The starting design is a minibinder of 63 residues, built as two helices joined by a short loop. Its target is a carboxymuconolactone decarboxylase-like domain-containing protein from Pseudomonadota; the sequence used may be only one domain of it.

Target sequence: MSIDDQKAGEVIRREVMGTAHVDASLGNASDFDMPLQEAAMEHAWGGVWTRDGLERKTRSIVTVSMLIALQAHGELKGHVRGALNNGVSPEEIREIVMHAAAYCGYPAALSAMRVVREVVDTYAD

Starting binder sequence: SERRRRLLDALIDLEQFYRRQFKRAAGDYVDSGGTDEEALARFRYYYRRYRRASRLIRALEAA

A model of the two together, with the target as the first chain:
């Protein structure tokens, strides 16, 4: 992986998550946490999201599902918006949470739904 | 077959060419501070072709 992969990853990240979101994330990053931001852009965005084997919409569905299971609500908020940007409908996001309830339990799914609903209710796309 | 192998090699070369081009375009766009719209257009053009070449390679390998 290389700086070229990092820059390609940044472009992909902006297309998926939105330029305003990425600007805020990078603008808030300090020297302490910037290396993690750079690694994510190089390896996740540049290395994984560029692969052809799954469409962007499908990758967003997978990512949201994993974040629900991990209860990673900060990242979940951003990726629910990214899923909407990639053409996942609010109805499909609801179905993802319903599915997660069956496999991750209702406390986790109800907690995730609060985050999901906030994003869906405020989405202006 | 040898013909299948030659086609696969050509697609791999094409895939790598598109990869280099979209990475160069991404670099141009990032280096401009996100203002070089022509670079973004080149990124999208070559990125789509890169993905198409990858799909064809996988389809040929599965056949």
């Amino acid at each position: 992986m290389s700086i070229d992969d990092q820059k390609a990853g940044e472009v992909i990240r902006r297309e998926v998550m939105g330029t305003a979101h990425v600007d805020a994330s990078l603008g808030n990053a300090s020297d302490f946490d910037m290396p993690l931001q750079e690694a994510a852009m190089e390896h996740a965005w540049g290395g994984v999201w560029t692969r052809d084997g799954l469409e962007r919409k499908t990758r967003s569905i997978v990512t949201v599902s994993m974040l629900i299971a991990l209860q990673a609500h900060g990242e979940l908020k951003g990726h629910v918006r990214g899923a909407l940007n990639n053409g996942v409908s609010p109805e499909e996001i609801r179905e993802i949470v319903m599915h997660a309830a069956a496999y991750c339990g209702y406390p986790a799914a109800l907690s995730a739904m609060r985050v999901v609903r906030e994003v869906v209710d405020t989405y202006a796309d | 077959s040898e013909r299948r192998r030659r086609l696969l090699d050509a697609l791999i070369d094409l895939e790598q060419f598109y990869r280099r081009q979209f990475k160069r375009a991404a670099g141009d766009y990032v280096d401009s501070g996100g203002t070089d719209e022509e670079a973004l257009a080149r990124f999208r053009y070559y990125y789509r072709r890169y993905r198409r070449a990858s799909r064809l390679i996988r389809a040929l390998e599965a056949a």

Every structure here, and every effect on binding, was computed by a structure prediction model that scores the interface; nothing was measured.

The binder's first helix lies along a target helix that runs from about D4 to E15. In the model, binder R19 and K23 form salt bridges with target D5, F22 and A26 pack on A8, V30 packs on K7 and E10, and D31 forms a salt bridge with K7. The second helix begins on the same target helix, where F43 packs on V11 and I12 and R44 pairs with E15. It then reaches a target loop, residues T50 to E55. There Y47 packs on I12 and T50 and hydrogen-bonds to the backbone of W49, R51 pairs with D52 and E55, and S54, R55 and R58 gather around D52. This design is the first baseline. Each candidate below is compared with the baseline of its moment, and replaces it only if it is predicted to do better.

Do K23Y and F43N, made together, affect how the binder binds the target? They seem to: predicted binding weakens, and the baseline stays. In the baseline, K23 on the first helix packs on target D4 and D5 and pairs with D5, while F43 on the second helix packs on V11 and I12. The model finds no trustworthy placement for the candidate, so its new contacts can't be read. A likely reason is that tyrosine lacks the positive charge that suits two aspartates, and polar asparagine is a poor match for valine and isoleucine. The two effects can't be separated.

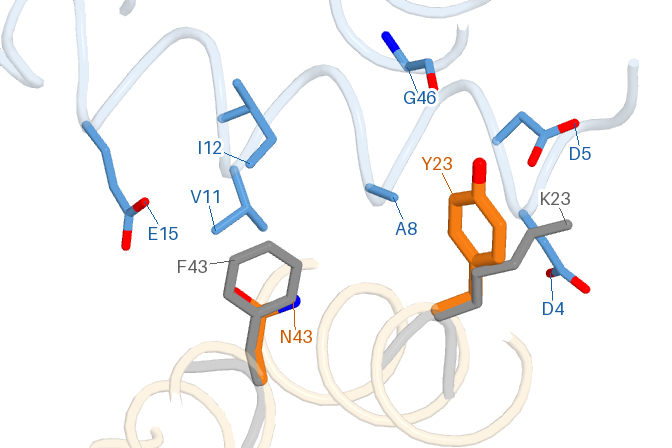
Close-up of K23Y and F43N laid onto the earlier design's pose, with the old side chains in gray, the new ones in orange and target residues D4, D5, A8, V11, I12, E15 and G46 in blue. These views use one predicted model apiece and draw its polar contacts as dashes; the text goes by what most predictions agree on, which may be fewer bonds.

Does the combination of L40T, F43Y, Y47L and R55L sacrifice binding strength? Yes, predicted strength is sacrificed, and the baseline is kept. All four positions are on the second helix. L40 only grazes target V11 and E15, F43 packs on V11 and I12, Y47 packs on I12 and T50 and bonds to the backbone of W49, and R55 pairs with D52. None of these contacts can be confirmed in the candidate, whose pose is uncertain. R55L removes a positive charge facing an aspartate, which may contribute, but with four substitutions at once no single one can be blamed.

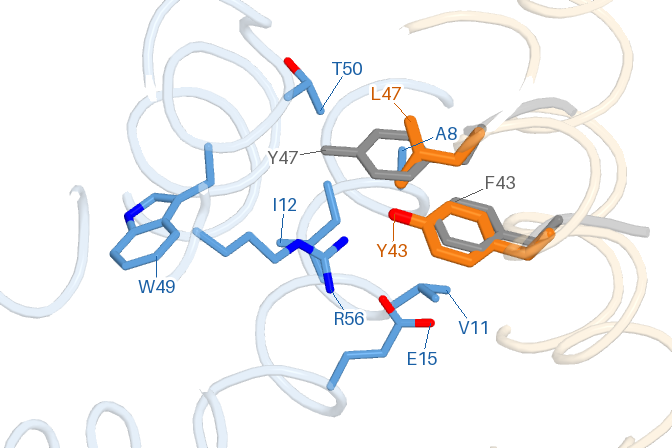
Close-up of F43Y and Y47L, with target residues A8, V11, I12, E15, W49, T50 and R56.

In the computational model, does D31Q tighten or loosen the complex with the target? It loosens the complex, so the baseline does not change. D31 sits near the end of the first helix, where its negative charge forms a salt bridge with target K7. Glutamine is also polar but carries no charge, so it can't form that salt bridge. Since this is the only substitution, the predicted loss belongs to it, and the missing charge is the likely reason. The model offers no dependable pose to show what Q31 does instead.

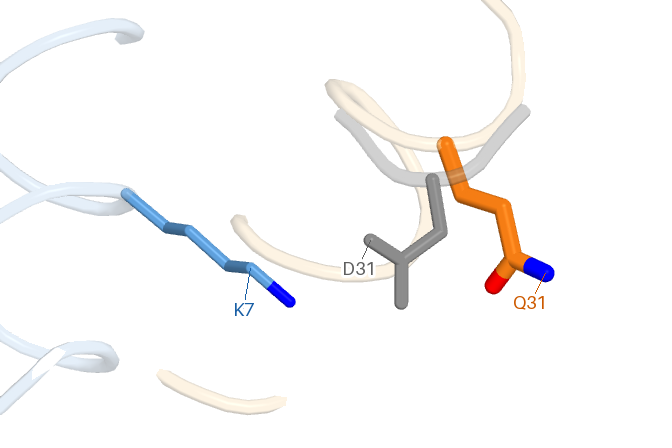
Close-up of D31Q, with target residue K7.

Predict the consequence of F22R for target engagement. Probably weaker engagement, by the model's reckoning; the baseline holds. F22, in the middle of the first helix, lays an aromatic ring on target A8, a small nonpolar residue. Arginine is long and positively charged, and alanine offers nothing to pair with that charge, which probably explains the predicted loss. The candidate's placement is too unsure for any new contact to be described.

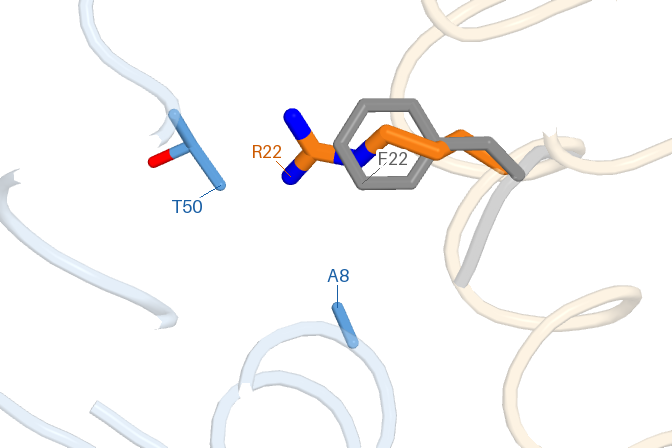
Close-up of F22R, with target residues A8 and T50.

Suppose a candidate carrying A26M, F43D, R51Q and R58F were built: would it beat the baseline at binding the target? Probably not; it is predicted to fall short, and the baseline remains. A26 is a small residue packed on target A8, and methionine is much larger. F43 packs on V11 and I12, where aspartate would bring a charge to a nonpolar patch. R51 pairs with D52 and E55 and bonds to the backbone of L54, and R58 pairs with D52; both replacements are uncharged. Any of these changes could plausibly hurt, but the model gives no firm pose and the four are not tested apart.

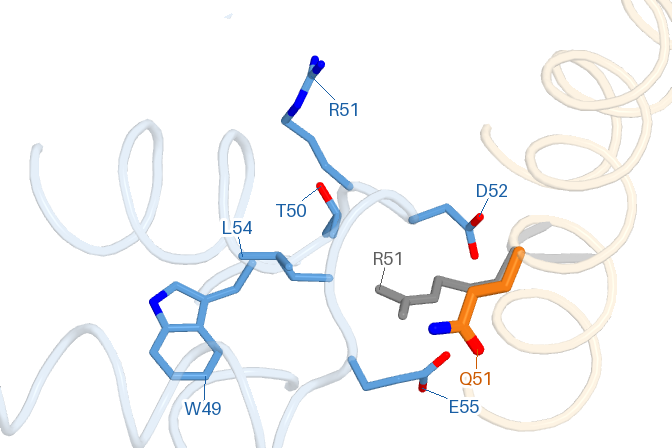
Close-up of R51Q laid onto the earlier design's pose, with target residues W49, T50, R51, D52, L54 and E55.

After V30L and R58P together, is binding to the target going down? Yes, it is predicted to go down, and the baseline is retained. V30 packs on target K7 and E10 from the first helix, and leucine is a fairly modest change, being nonpolar and slightly larger. R58, late in the second helix, packs on D52 and forms a salt bridge with it. Proline has no charge to offer and fits poorly within a helix, so it is the likelier source of trouble, though the pair alone can't prove that. No reliable pose emerges for the candidate.

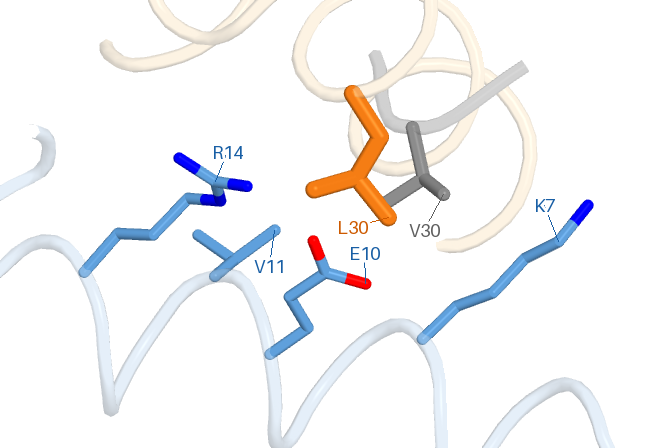
Close-up of V30L, with target residues K7, E10, V11 and R14.

Does Y29M affect how the binder binds the target? It seems to: predicted binding weakens, and the baseline stands. Y29 is on the first helix and makes only slight contact with target V11. Methionine is nonpolar and flexible but has no aromatic ring. As a single substitution it carries the whole predicted loss, yet so faint a contact hardly accounts for it, and the candidate's uncertain pose gives no further clue.

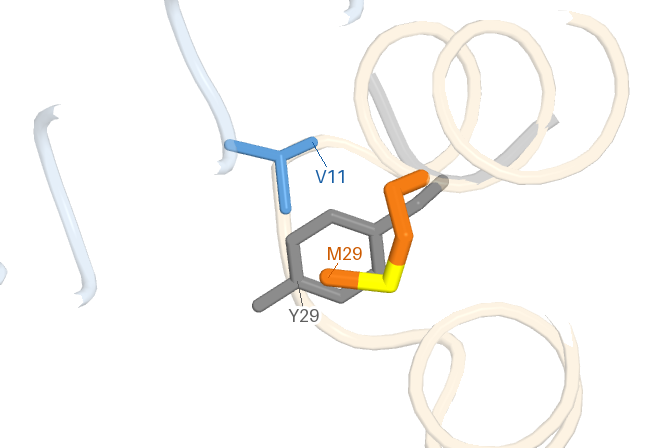
Close-up of Y29M, with target residue V11.

Does the pair V30H and D31Q sacrifice binding strength? Yes, predicted strength is sacrificed; the baseline is unchanged. These neighbors on the first helix both meet target K7: V30 packs on it and on E10, and D31 pairs with its charge. D31Q was already predicted to weaken binding alone, so the lost salt bridge probably matters here too. Whether histidine at position 30 adds harm can't be told, because the model doesn't settle on a pose.

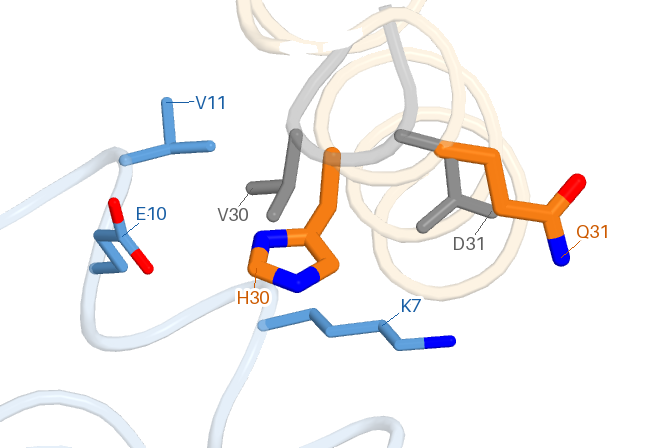
Close-up of V30H and D31Q, with target residues K7, E10 and V11.

In the computational model, does Y47F tighten or loosen the complex with the target? It tightens the complex, and this candidate becomes the new baseline. Y47, on the second helix, packs on target I12 and T50 and hydrogen-bonds to the backbone of W49. F47 keeps the packing but, lacking a hydroxyl, gives up that bond. Binder R51 also loses its bond to the backbone of L54. The contacts thus show losses and no gains, so they don't explain the predicted improvement. One possible inference is that a purely nonpolar ring is better suited to being buried here.

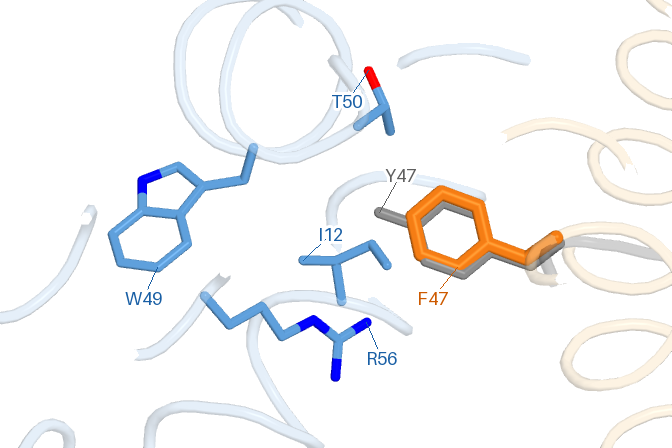
Close-up of Y47F, with target residues I12, W49, T50 and R56.

Predict the consequence of V30A, F43V, F47Y and R51E for target engagement. Probably much weaker engagement, according to the model, so the baseline with F47 is kept. V30A and F43V shorten two nonpolar side chains, one packed on target K7 and E10, the other on V11 and I12. F47Y restores the original tyrosine. R51 packs on target R51 and D52 and pairs with D52 and E55; glutamate would put a negative charge beside those two acids, and repulsion is a likely part of the large predicted loss. The shares of the four can't be separated, and the pose is unreliable.

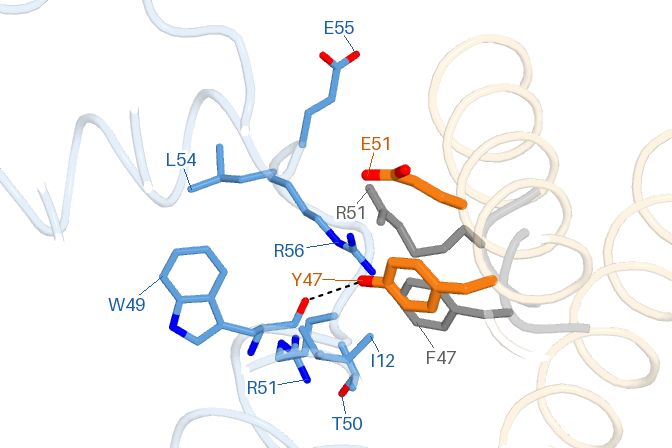
Close-up of F47Y and R51E, with target residues I12, W49, T50, R51, L54, E55 and R56.

Assuming the L7R and G34I candidate were built, would it beat the baseline at binding the target? Most likely, yes: it is predicted to be far better, and it becomes the new baseline. L7, early in the first helix, has no steady contact with the target, and neither does R7. G34 is in the loop between the helices and also touches nothing steadily, whereas I34 packs on target R14. Nearby, binder Y29 now packs on V11. The new nonpolar side chain in the loop is a natural explanation, since glycine has none to offer, but L7R came with it and was not tested alone.

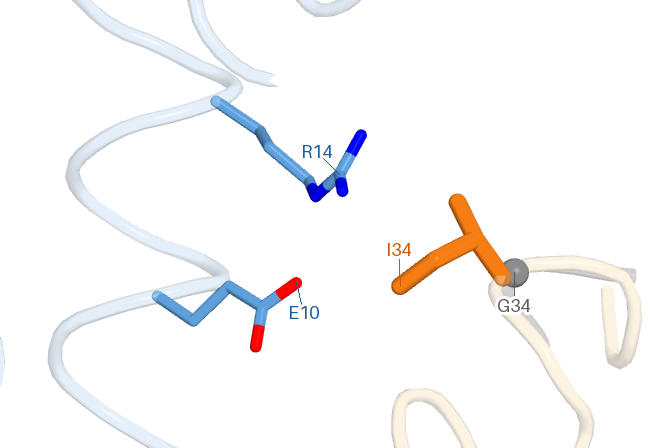
Close-up of G34I, with target residues E10 and R14.

After A26L and I34M, is the binding to the target going down? Yes, it is predicted to go down by a wide margin, and the baseline stays. A26 on the first helix packs on target A8, and I34 in the loop packs on R14. Both replacements are nonpolar, so polarity is not the issue. Leucine is considerably bulkier than alanine, and a lack of room beside A8 is one possible reason. The candidate has no confident placement, and the two substitutions can't be judged separately.

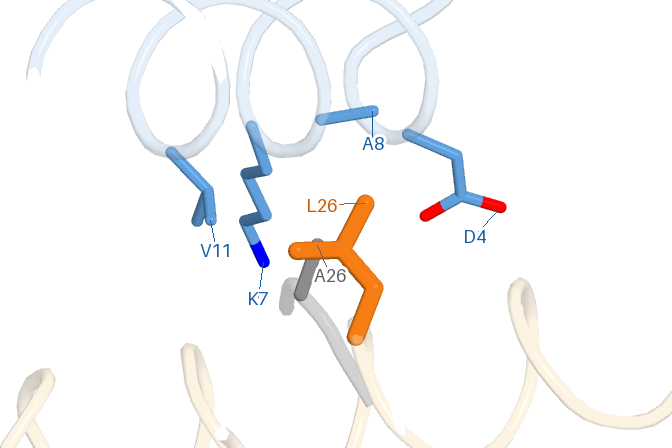
Close-up of A26L, with target residues D4, K7, A8 and V11.

Does A26G affect how the binder binds the target? It doesn't appear to: predicted binding is about the same, and the baseline is kept. A26 packs on target A8, while G26, with no side chain, makes only faint contact with K7 and V11. Binder F43 now packs on A8 as well, which may make up for what is lost. Removing the small methyl group is therefore tolerated in the model.

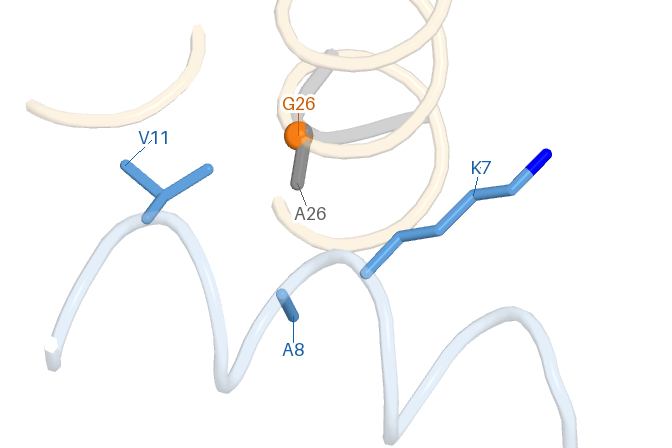
Close-up of A26G, with target residues K7, A8 and V11.

Do F22Y, G27T, E38A and A59E together sacrifice binding strength? No, predicted strength improves, and this candidate is the new baseline. On the first helix, F22 packs on target A8 and T50; Y22 keeps A8 and loses T50. One turn or so further on, G27 barely meets K7, but T27 packs on it and hydrogen-bonds to D4. Positions 38 and 59, on the second helix, have no steady target contact before or after. The contacts gained by T27 are the most visible reason for improvement, as threonine has a side chain and a hydroxyl where glycine has neither. Still, the four were never separated.

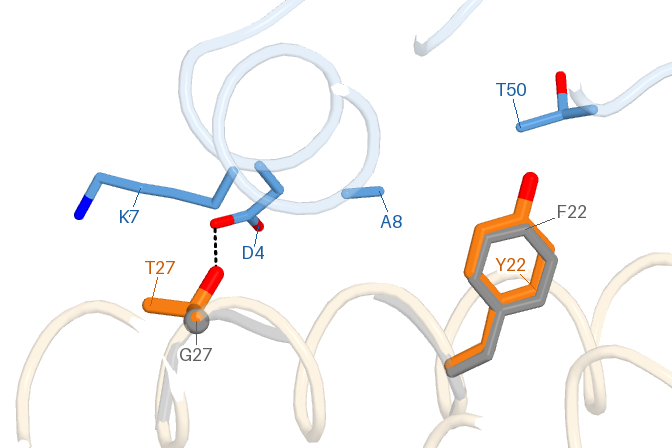
Close-up of F22Y and G27T, with target residues D4, K7, A8 and T50.

In the computational model, does E37Q tighten or loosen the complex with the target? Neither; the modelled complex is about equally strong, and the baseline stays. E37 is near the start of the second helix and has no steady contact with the target, nor does Q37. Glutamine removes a negative charge, but with no target partner nearby, little change is what one would expect.

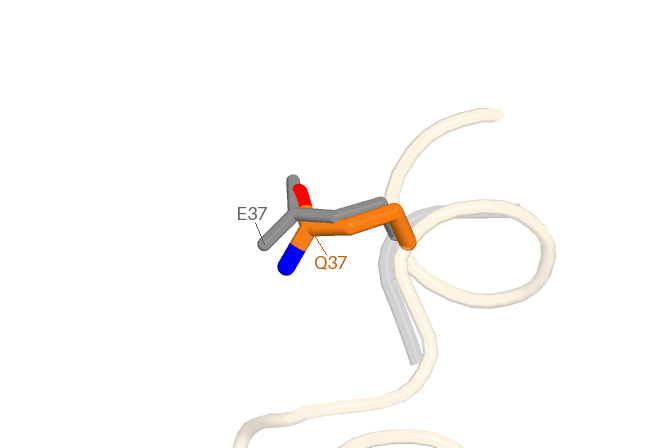
Close-up of E37Q, where no target residue is close enough to be drawn.

Predict the consequence of V30R and R55I for target engagement. Probably much weaker engagement in the model's view; the baseline is retained. V30 packs on target K7 and E10 from the first helix. Arginine would bring a positive charge near K7, which may be unwelcome, although E10 could in principle attract it. R55, on the second helix, now barely meets D52, so its replacement by isoleucine removes little visible contact. Neither substitution is isolated, and the pose is not dependable enough to say more.

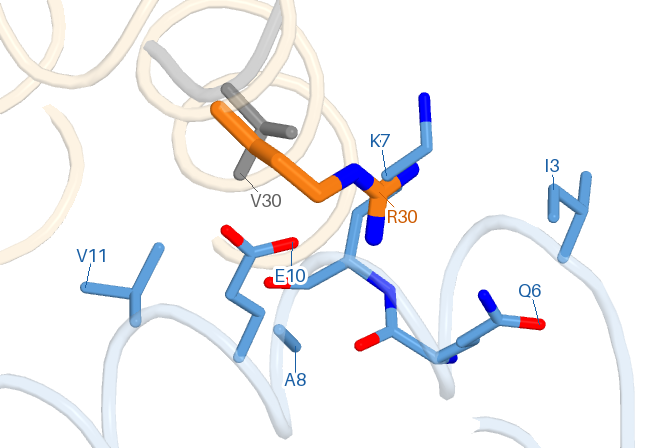
Close-up of V30R laid onto the earlier design's pose, with target residues I3, Q6, K7, A8, E10 and V11.

Assuming a Y22G candidate were built, would it beat the baseline at binding the target? Probably not; it is predicted to fall short, and the baseline remains. Y22 packs on target A8 from the first helix, while G22 has no side chain and no steady contact. The neighborhood shifts too. Binder R19 gives up its salt bridge with D5, packing on M1 and bonding to the backbones of S2 and I3 instead, and K23 loses its contact with D4 and its salt bridge with D5. The lost ring and the lost charge pairs together plausibly outweigh the new contacts.

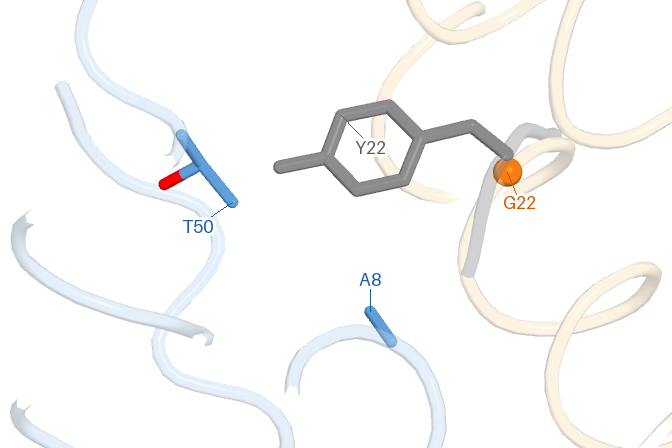
Close-up of Y22G, with target residues A8 and T50.

Is the binding to the target going down after A10R? No, it is predicted to stay about level, and the baseline is unchanged. A10 is in the early part of the first helix, with no steady target contact, and R10 makes none either. Even a large change in size and charge seems to matter little to predicted binding where the side chain doesn't meet the target.

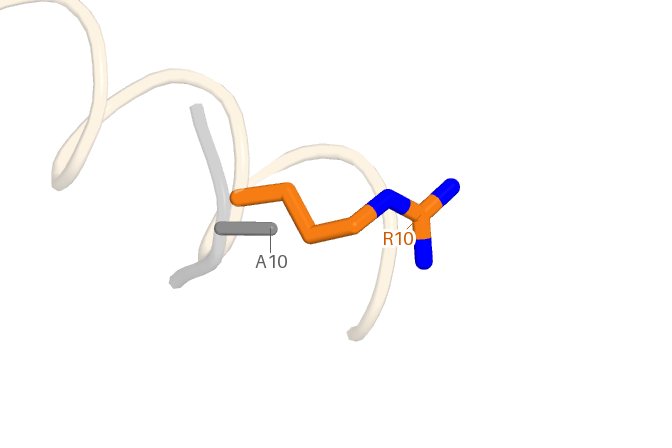
Close-up of A10R, where no target residue is close enough to be drawn.

Which design, then, is the best? It is the one that carries Y47F, L7R, G34I, F22Y, G27T, E38A and A59E, and it is predicted to bind far better than the starting design.

Final binder sequence: SERRRRRLDALIDLEQFYRRQYKRAATDYVDSGITDEAALARFRYYFRRYRRASRLIRELEAA

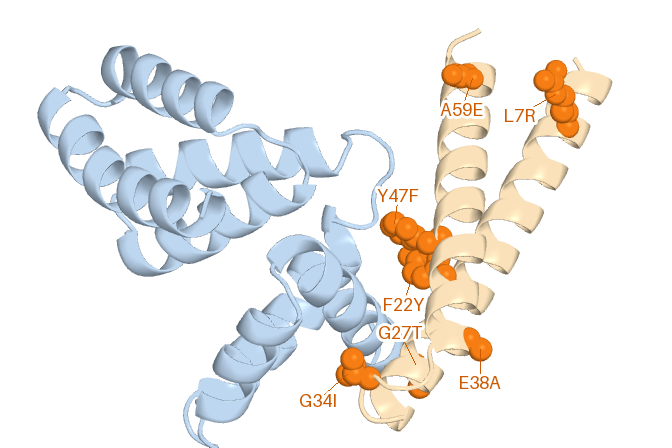
The whole final complex, with the target in pale blue, the binder in pale orange and the side chains that differ from the start shown as orange spheres.

What does this target want from a binder? Along its D4 to E15 helix, the predictions favor a mix of charge and nonpolar packing. Binder R19 and K23 answer the acids at D4 and D5, and D31 answers K7; the loss predicted for D31Q alone makes that negative charge the best supported of the three. Position 22 calls for an aromatic ring on A8: arginine and glycine each lose there alone, while tyrosine appears in a better-ranked group. Position 26 should stay small, since glycine is tolerated and the larger methionine and leucine appear only in losing groups. Position 27 seems to gain from threonine, though that rests on a group of four.

Further along, the predictions favor keeping V30 and F43, because every replacement tried at either falls in a losing group, though never alone. Y29 is worth keeping too, and isoleucine at 34 is promising on R14, with the doubt that L7R came along. Position 47 prefers phenylalanine, the one substitution there tested by itself. Around D52 and E55, positive charge is the sensible choice at R51 and R58; neutral or negative replacements appear only in losing combinations. R44 pairs with E15 but was never varied.

The things to avoid are charge on the nonpolar patches, bulk beside A8, and loss of the charges that pair with the target. Positions away from the target, such as 10 and 37, look free to vary with little predicted effect on binding.